Designing a minibinder for a Caldilineaceae aminopeptidase

Let's begin with a phenylalanine. It sits on a strand of our target, an aminopeptidase from a Caldilineaceae bacterium, and offers a binder both a backbone to pair with and a ring to cover.

The target is: MSTEFDQKLQTYADLIVKVGLNVQPGQRLLIARASIPSAPLIREIAKAAYKAGARFVDVMWGDEQLQLIRLQHAPRDSFAEYPTWHVHGKLEYLERSDALLGSFIIPSLMKMPPAILRWGRHISSACWAAKA

Our starting minibinder, 91 residues long, is: DDESIEEILEKIAKIFLSNDEDSDEELQSLLEELAEKIKKAFEEELSDSDDDGEPPDVQITIFYFMNGGKVRFLIFVENGKGELVLEFEPN

Modelled complex:
């Protein structure tokens, strides 16, 4: 298990860095959306990026459980709140011609419990058509 | 509508390159359509499952890369039985 898992992480990190990222020596890298459980993969990505000449690798971490807590407990009229400093951080990297890596995880619509899926539709539209 | 995965990714890349946050509703709609089409294509690729007939849970992870004024995508699609990696660069 650990050997196969470790090999898969290295394979994914190699694909991400060699096929996708193409960081140039002296560029910084911002990993703009990383979940806590992905940390082993993120560390492999960072190692490969530095080997390719990245000057600095930074990560904006997120926690899906924290996002679920917001969906469950926050006032409904607060969901328009958006942390604009995330935008400014991404712009800083782009304006300096640095590199940016982001990710989305899209849950399976066929297996998601209806109650959670309806919350996703209401707050995040990745999963559903509009609900009246 | 009847857009291909590639056409949807081109639109998503354009939104990312513009940095126009006013496009949130368009981005959201595009991601929903993208997820549907990828899931359908993945299920067609792996329809020969020997499971008890219930389709496995499909997880789609989309990596996007912004470097040198270009956007590139790597899309990992997996369930407990198989995996697919899609690579796409608009432009």
């Amino acid at each position: 298990m650990s050997t196969e898992f470790d090999q898969k992480l290295q394979t994914y990190a190699d694909l991400i860095v060699k096929v996708g990222l193409n960081v140039q020596p002296g560029q910084r890298l911002l990993i703009a959306r990383a979940s806590i459980p992905s940390a082993p993969l993120i560390r492999e990505i960072a190692k490969a990026a530095y080997k390719a000449g990245a000057r600095f690798v930074d990560v904006m971490w997120g926690d899906e459980q924290l996002q679920l807590i917001r969906l469950q407990h926050a006032p409904r009229d607060s969901f328009a709140e958006y942390p604009t400093w995330h935008v400014h951080g991404k712009l800083e990297y782009l304006e300096r011609s640095d590199a940016l890596l982001g990710s989305f995880i899209i849950p399976s619509l066929m297996k998601m419990p209806p109650a959670i899926l309806r919350w996703g539709r209401h707050i995040s539209s990745a999963c559903w058509a509009a609900k009246a | 509508d009847d857009e291909s995965i590639e056409e949807i990714l081109e639109k998503i890349a354009k939104i990312f390159l513009s940095n126009d946050e006013d496009s949130d509703e368009e981005l959201q709609s595009l991601l929903e359509e993208l997820a549907e089409k990828i899931k359908k294509a993945f299920e067609e690729e792996l329809s020969d499952s020997d499971d008890d007939g219930e389709p496995p849970d499909v997880q789609i992870t989309i990596f996007y890369f912004m470097n040198g004024g270009k956007v590139r995508f790597l899309i990992f699609v997996e369930n407990g039985k198989g995996e697919l990696v899609l690579e796409f660069e608009p432009n």

Every structure and outcome I describe is computed, not measured in a laboratory.

That phenylalanine is target Phe104. The binder's first strand runs alongside it, while its second helix rests against target Phe104, Ile106 and Met110. Each variant is made from the running best, and its mutations carry forward only if predicted binding improves. Mutated residues always belong to the binder, and the partners they touch to the target.

1. We start with Asp22Pro/Phe63His/Tyr64Leu. Loop residue Asp22 has no stable partner; on the first strand, Phe63 touches target Ile16, Leu101 and Ser103, and Tyr64 touches Leu100 and Gly102 through Phe104. Here the mutations raise predicted binding, and we keep them. The binder shifts, bringing its first helix against target Phe104 and Ala32. His63 hydrogen-bonds to Ser103, while Leu64 retains Phe104 and the backbone pairing with Gly102. Either the new bond or the new seating could explain the gain.

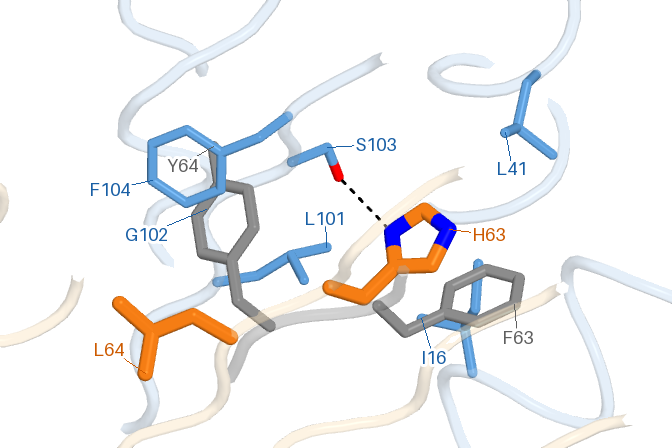
Tyr64Leu and Phe63His near target Ile16, Ser103 and Phe104, with the old binder laid onto the new pose, old side chains gray, new ones orange and target residues blue. In every panel, a dashed line is a polar contact in that particular model; the discussion ignores those that don't recur across predictions.

2. Next is Asn19Ser/Phe65Lys/Val85Ile. Loop residue Asn19 touches target Tyr82 and Val87, first-strand Phe65 nestles among Ile16, Gly20, Leu21 and Leu101, and third-strand Val85 pairs with His122. My guess, from the prediction, is that this greatly weakens binding. The binder can no longer be placed reliably. Putting a charged lysine into that hydrophobic patch is the likeliest cause.

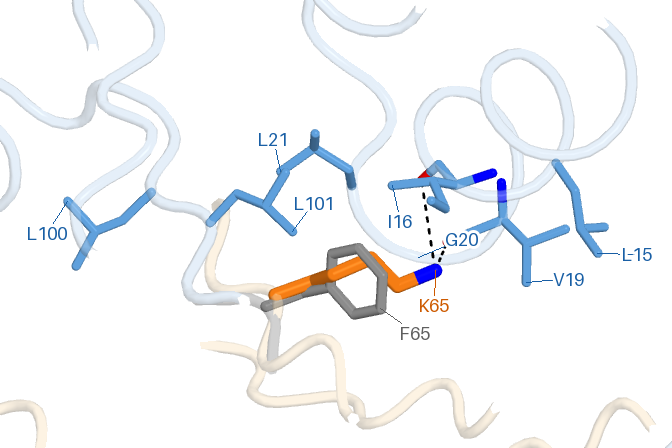
Phe65Lys among target Ile16, Gly20, Leu21 and Leu101.

3. Consider Ile5Val/Lys39Ile/Phe42Ile. First-helix Ile5 makes no lasting contact; on the second helix, Lys39 touches target Met110 and Met112, and Phe42 touches Ile116 and Trp119. Applied to the running best, the set is modelled as binding-neutral. Val5 reaches Ala132, Ile39 keeps the methionines, and Ile42 meets Met112 and Ile116. One hydrophobic arrangement seems to substitute for another.

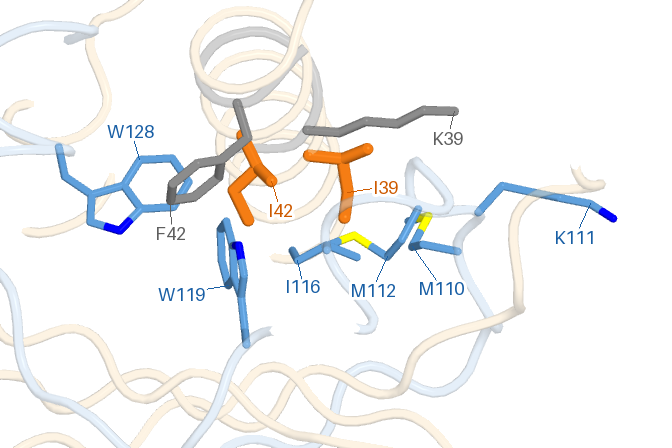
Phe42Ile and Lys39Ile beside target Met110, Met112, Ile116 and Trp119.

4. Now take Val85Ile alone, where valine's backbone hydrogen-bonds to target His122. The binder carrying it is predicted to match the running best. Ile85 only grazes His122 and its surroundings, so that pairing looks dispensable. This points to Phe65Lys or Asn19Ser for the earlier collapse.

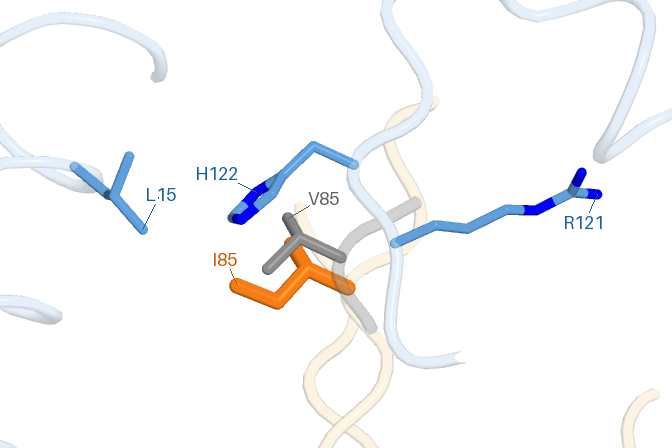
Val85Ile near target Leu15, Arg121 and His122.

5. Glu83Arg reverses a third-strand charge that forms a salt bridge with target Lys8 and lies against Tyr12. Here the mutation raises computed binding and is carried forward. Arg83 gives up the bridge but stays on Tyr12, which now also packs against binder His63 and hydrogen-bonds to it. A better arrangement around that tyrosine plausibly outweighs the lost charge pair.

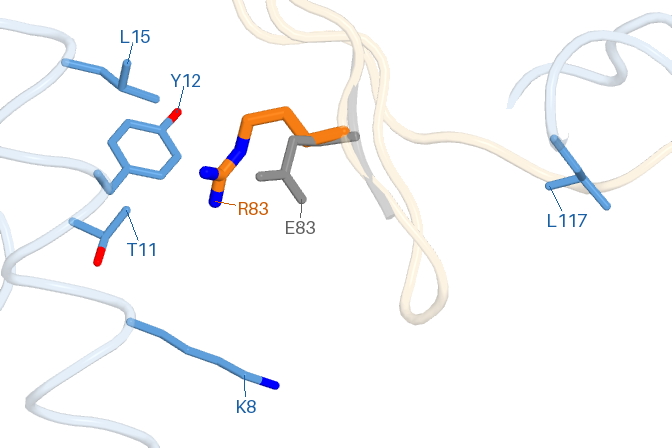
Glu83Arg beside target Lys8, Tyr12 and Leu15.

6. In Glu6Asp/Val58Leu/Ile62Leu, first-helix Glu6 has no regular partner. Loop residue Val58 pairs with the backbone of target Met110 and touches Met112; first-strand Ile62 pairs with Phe104 and touches Ile106. My expectation is that this set sharply weakens binding. The binder shifts, Leu58 loses the methionines, and Leu62 keeps Phe104 but loses Ile106. Valine and isoleucine branch near the backbone and favor extended chains, so leucines may fit this stretch poorly.

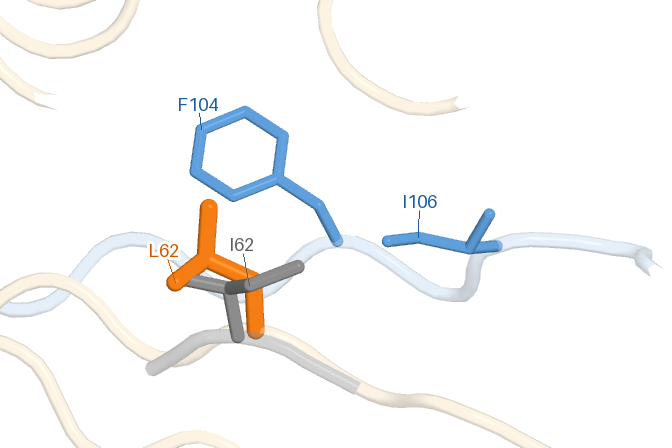
Ile62Leu against target Phe104 and Ile106.

7. Turn to Ser23Leu/Ala35Gly/Phe42Ile. Loop residue Ser23 has no settled contact, second-helix Ala35 touches target Ile106 and Met110, and Phe42 now touches Met112, Pro113, Ile116 and Trp119. Applied to the running best, the set favors predicted binding, and we adopt it. Leu23 lies against Glu64, Gln67 and Leu68, with a backbone hydrogen bond to Gln67, while Gly35 and Ile42 lose contact area. I suspect the new loop anchor helps, though no variant isolates it.

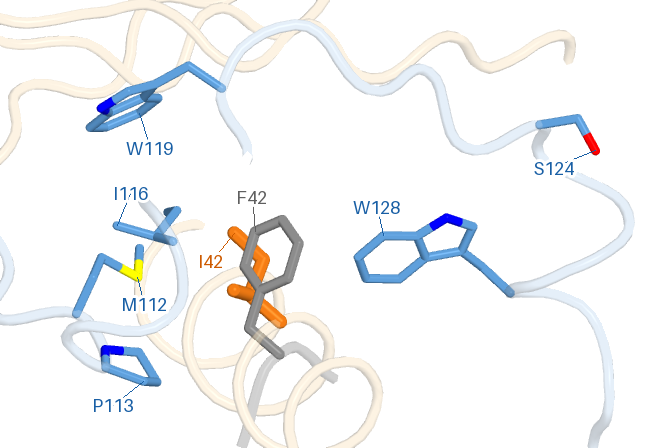
Phe42Ile near target Met112, Pro113, Ile116 and Trp119.

8. Take Asn19Lys/Leu46Ala/Ile60Met. Asn19 now has a backbone hydrogen bond with target Arg33, second-helix Leu46 covers Pro113, Ala115 and Ile116, and first-strand Ile60 touches Ile106 and Met110. This binder is predicted to underperform the running best. Lys19 trades Arg33 for Tyr82, Ala46 reaches only Ile116, and Met60 keeps the old contacts. The lost bond and reduced hydrophobic cover are both plausible costs.

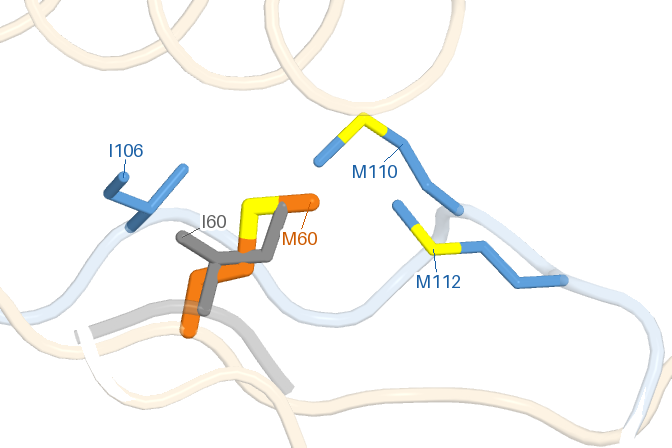
Ile60Met beside target Ile106, Met110 and Met112.

9. Now Ile60Met comes alone, replacing the isoleucine that pairs with target Ile106 and touches Met110. Here the mutation keeps modelled binding steady. Methionine, flexible and hydrophobic, preserves the pairing and the packing, so the previous loss probably arose at position 19, position 46 or both.

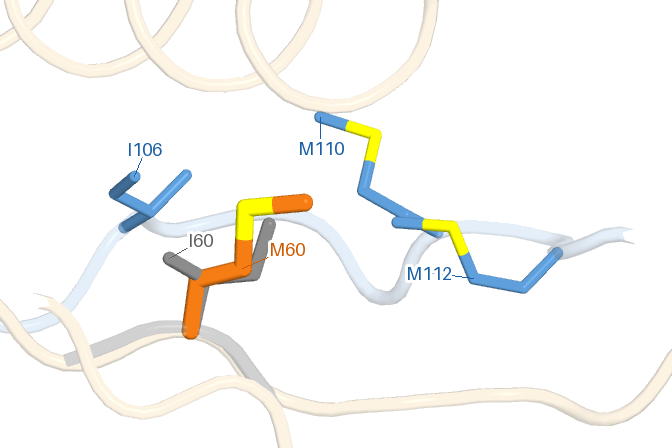
Ile60Met alone, with target Ile106, Met110 and Met112.

10. In Glu7Asp/Asp57Asn/Leu64Asn, first-helix Glu7 lacks a stable partner, loop residue Asp57 forms a salt bridge with target Lys111, and Leu64 pairs with Gly102 and touches Phe104. My prediction is that binding stays unchanged. Asn57 moves to Leu109, and Asn64 retains only the backbone pairing, which may be what matters most at that position.

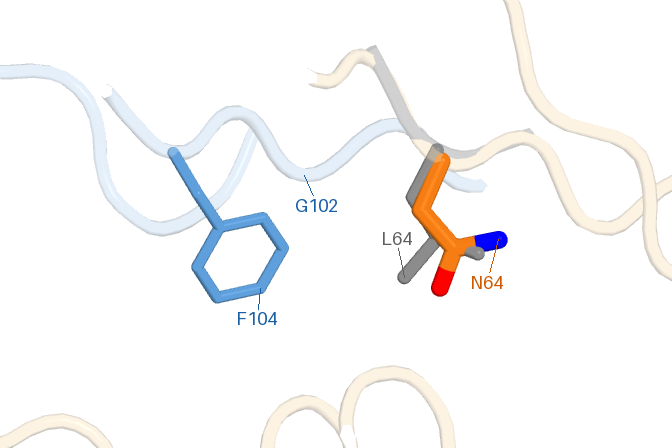
Leu64Asn beside target Gly102 and Phe104.

11. Next comes Lys39Arg/Ile62Phe/Phe65His. Lys39 touches target Met112, Ile62 covers Phe104 and Ile106, and Phe65 occupies the patch around Ile16 and Leu21. Applied to the running best, the set strongly disfavors computed binding. Arg39 moves to Met110, but Phe62 and His65 keep their partners, so the contacts explain little. Histidine may be too polar for its patch, or phenylalanine too bulky at 62.

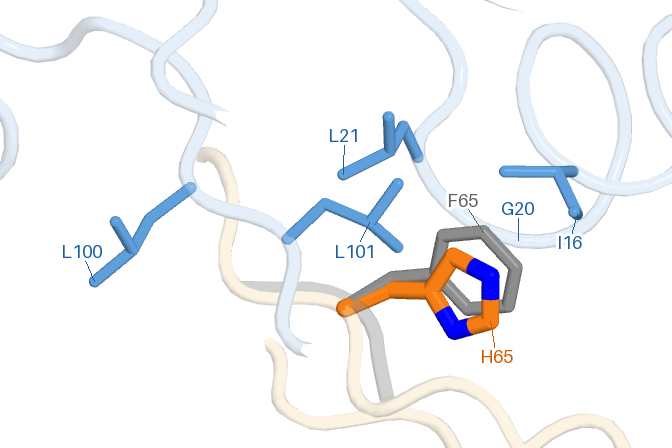
Phe65His among target Ile16, Gly20, Leu21 and Leu101.

12. Consider Leu17Trp/His63Ser/Glu87Gln. First-helix Leu17 touches target Leu94, His63 hydrogen-bonds to Tyr12 and Ser103 while resting on Ile16, and third-strand Glu87 grazes Ser125. This binder is predicted to fall far below the running best. Trp17 adds Lys90, Gln87 brushes Val19, and Ser63 keeps only Ser103. Serine is probably too short to link the target's helix and strand, though the bulky tryptophan may also contribute.

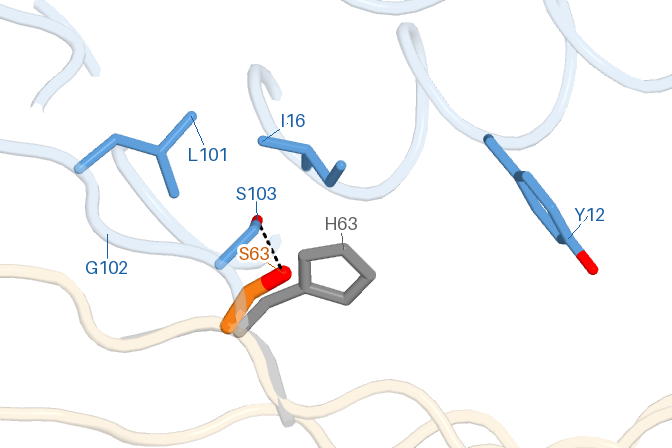
His63Ser near target Tyr12, Ile16 and Ser103.

13. Ile38Met/Glu43Asp/Phe88Tyr alters the second helix and third strand. Of the old residues, only Glu43 has a consistent partner, target Pro113. Here the mutations lower predicted binding. None of the replacements holds a contact, and binder Lys39 and Leu46 lose target Met112 and Ile116, respectively. The helix may sit less snugly, perhaps because aspartate is shorter and a poorer helix former.

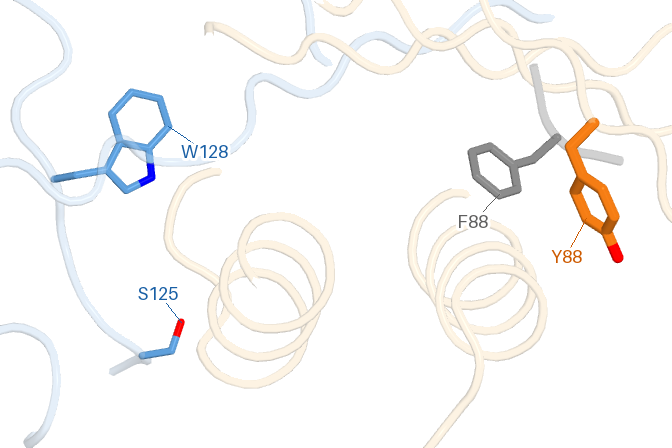
Phe88Tyr near target Ser125 and Trp128.

14. In Glu7Asn/Glu21Arg/Leu31Ala, Glu7 is unengaged, loop residue Glu21 bonds to target Arg33 and Gln67 and forms a salt bridge with Arg70, and second-helix Leu31 covers Phe104 and Ile106. My guess, following the model, is that binding weakens. Arg21 turns toward Phe79, Glu81 and Tyr82, binder Leu23 loses Gln67, and Ala31 scarcely reaches Ile106. Charge repulsion and lost packing could each be responsible.

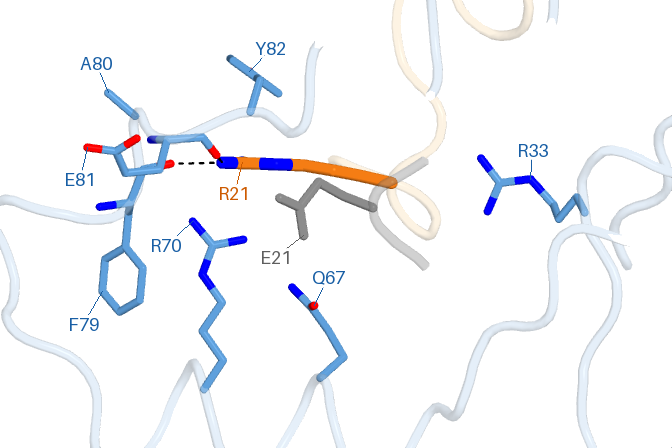
Glu21Arg with target Arg33, Gln67, Arg70 and Tyr82.

15. Take Asn67Ile/Arg72His/Glu87Arg. First-strand Asn67 hydrogen-bonds to target Leu21, Asn22 and Gln27, second-strand Arg72 bonds to the backbone of Val19 and Gly20, and Glu87 skims Ser125. Applied to the running best, the set is predicted to be binding-neutral. Ile67 lies against Gln27 and Ala99, His72 keeps Gly20, and Arg87 takes over the bond to Val19. These contacts may offset the lost hydrogen bonds.

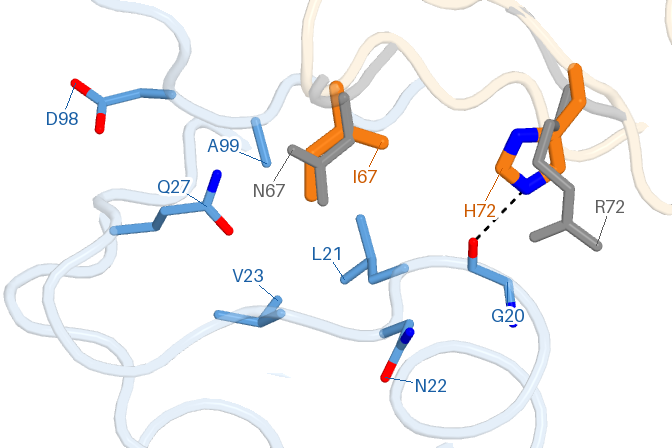
Asn67Ile and Arg72His near target Gly20, Asn22, Gln27 and Ala99.

16. Now consider Leu17Ile/Glu54Asn/Leu86Ala. Leu17 rests on target Leu94, loop residue Glu54 brushes Pro114, and third-strand Leu86 meets Trp128. The binder carrying these is expected to underperform the running best. Ile17 only grazes the Leu94 region, Asn54 has no firm partner, and Ala86 loses Trp128. Looser hydrophobic packing at either leucine site is the likely reason.

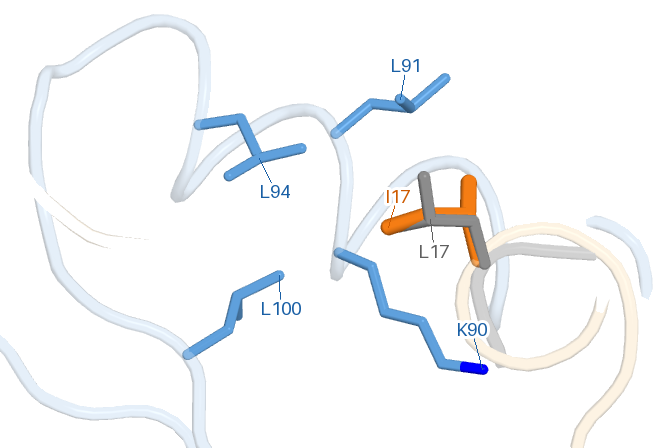
Leu17Ile beside target Lys90, Leu91, Leu94 and Leu100.

17. Asp2Val changes a residue near the binder's amino terminus with no lasting target contact. Here the mutation keeps computed binding steady. Valine finds no partner either, presumably because it lies too far from the interface.

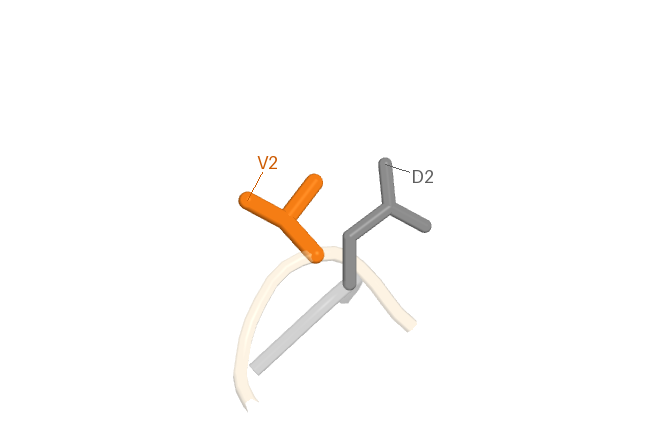
Asp2Val, with no target residue close enough to draw.

18. In Arg72Gln/Phe88Trp/Glu89Ala, Arg72 bonds to target Val19 and Gly20, while Phe88 and Glu89, near the binder's end, lack stable partners. My expectation is that this leaves binding unchanged. Gln72 loses the hydrogen bonds, and Trp88 merely brushes Ala129, suggesting that the arginine's bonds contribute little.

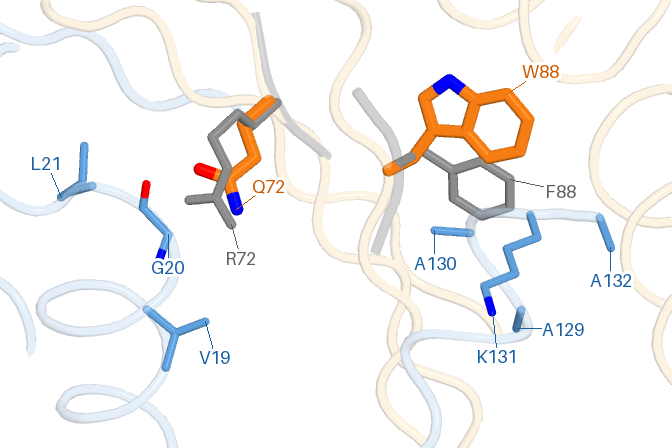
Phe88Trp and Arg72Gln with target Val19, Gly20 and Ala129.

19. Take Pro22Asp/Glu32Gln/Val58Ala. Pro22 touches target Glu64 and Gln67, second-helix Glu32 touches Pro107, and Val58 holds Met110 and Met112. Applied to the running best, the set is modelled as binding-neutral. Asp22 forms a salt bridge with Arg33, and Gln32 hydrogen-bonds to Ser108. Unlike the earlier leucine, Ala58 preserves the backbone pairing with Met110, which may be why it is tolerated.

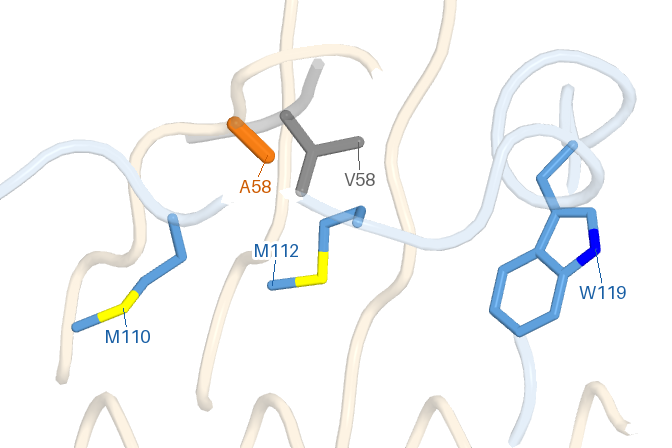
Val58Ala near target Met110, Met112 and Trp119.

The overall best is therefore variant 7, carrying Asp22Pro/Ser23Leu/Ala35Gly/Phe42Ile/Phe63His/Tyr64Leu/Glu83Arg. Its interface is modelled with confidence, and it is predicted to bind far better than the starting design.

Its sequence is: DDESIEEILEKIAKIFLSNDEPLDEELQSLLEELGEKIKKAIEEELSDSDDDGEPPDVQITIHLFMNGGKVRFLIFVENGKGRLVLEFEPN

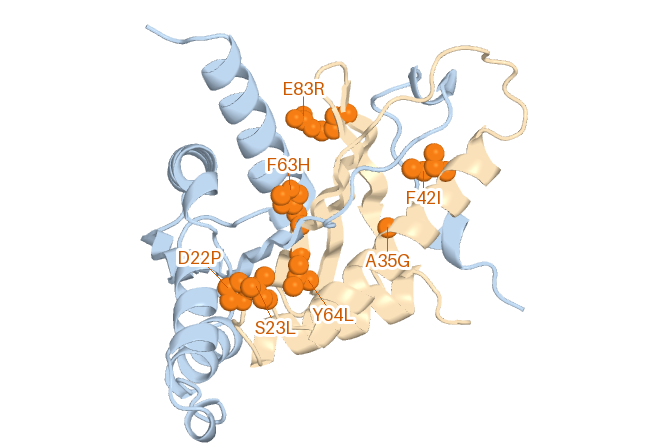
The whole final complex, target pale blue and binder pale orange, with side chains that differ from the start as orange spheres.

So what does this target want? The predictions favor an extended binder segment whose positions 58, 60, 62, 64 and 66 pair with the backbone of target Met110, Ile106, Phe104, Gly102 and Leu100. Along it they favor a small hydrophobic residue at 58, isoleucine at 62, histidine at 63 to link target Tyr12 and Ser103, and phenylalanine at 65 for the hydrophobic patch. Binder positions 60, 64, 67 and 72 appear more forgiving.

Around that strand, the predictions favor arginine over glutamate at binder position 83, an acidic residue at 21 facing target Arg70, and leucines at 17, 23, 31, 46 and 86. They argue against trimming the leucines at 31, 46 and 86 to alanine, placing a positive charge at 21, shortening 43 or 63, reshaping 62, or making 65 polar. Most of these preferences are inferred from mutations made together; only Glu83Arg shows a predicted gain on its own.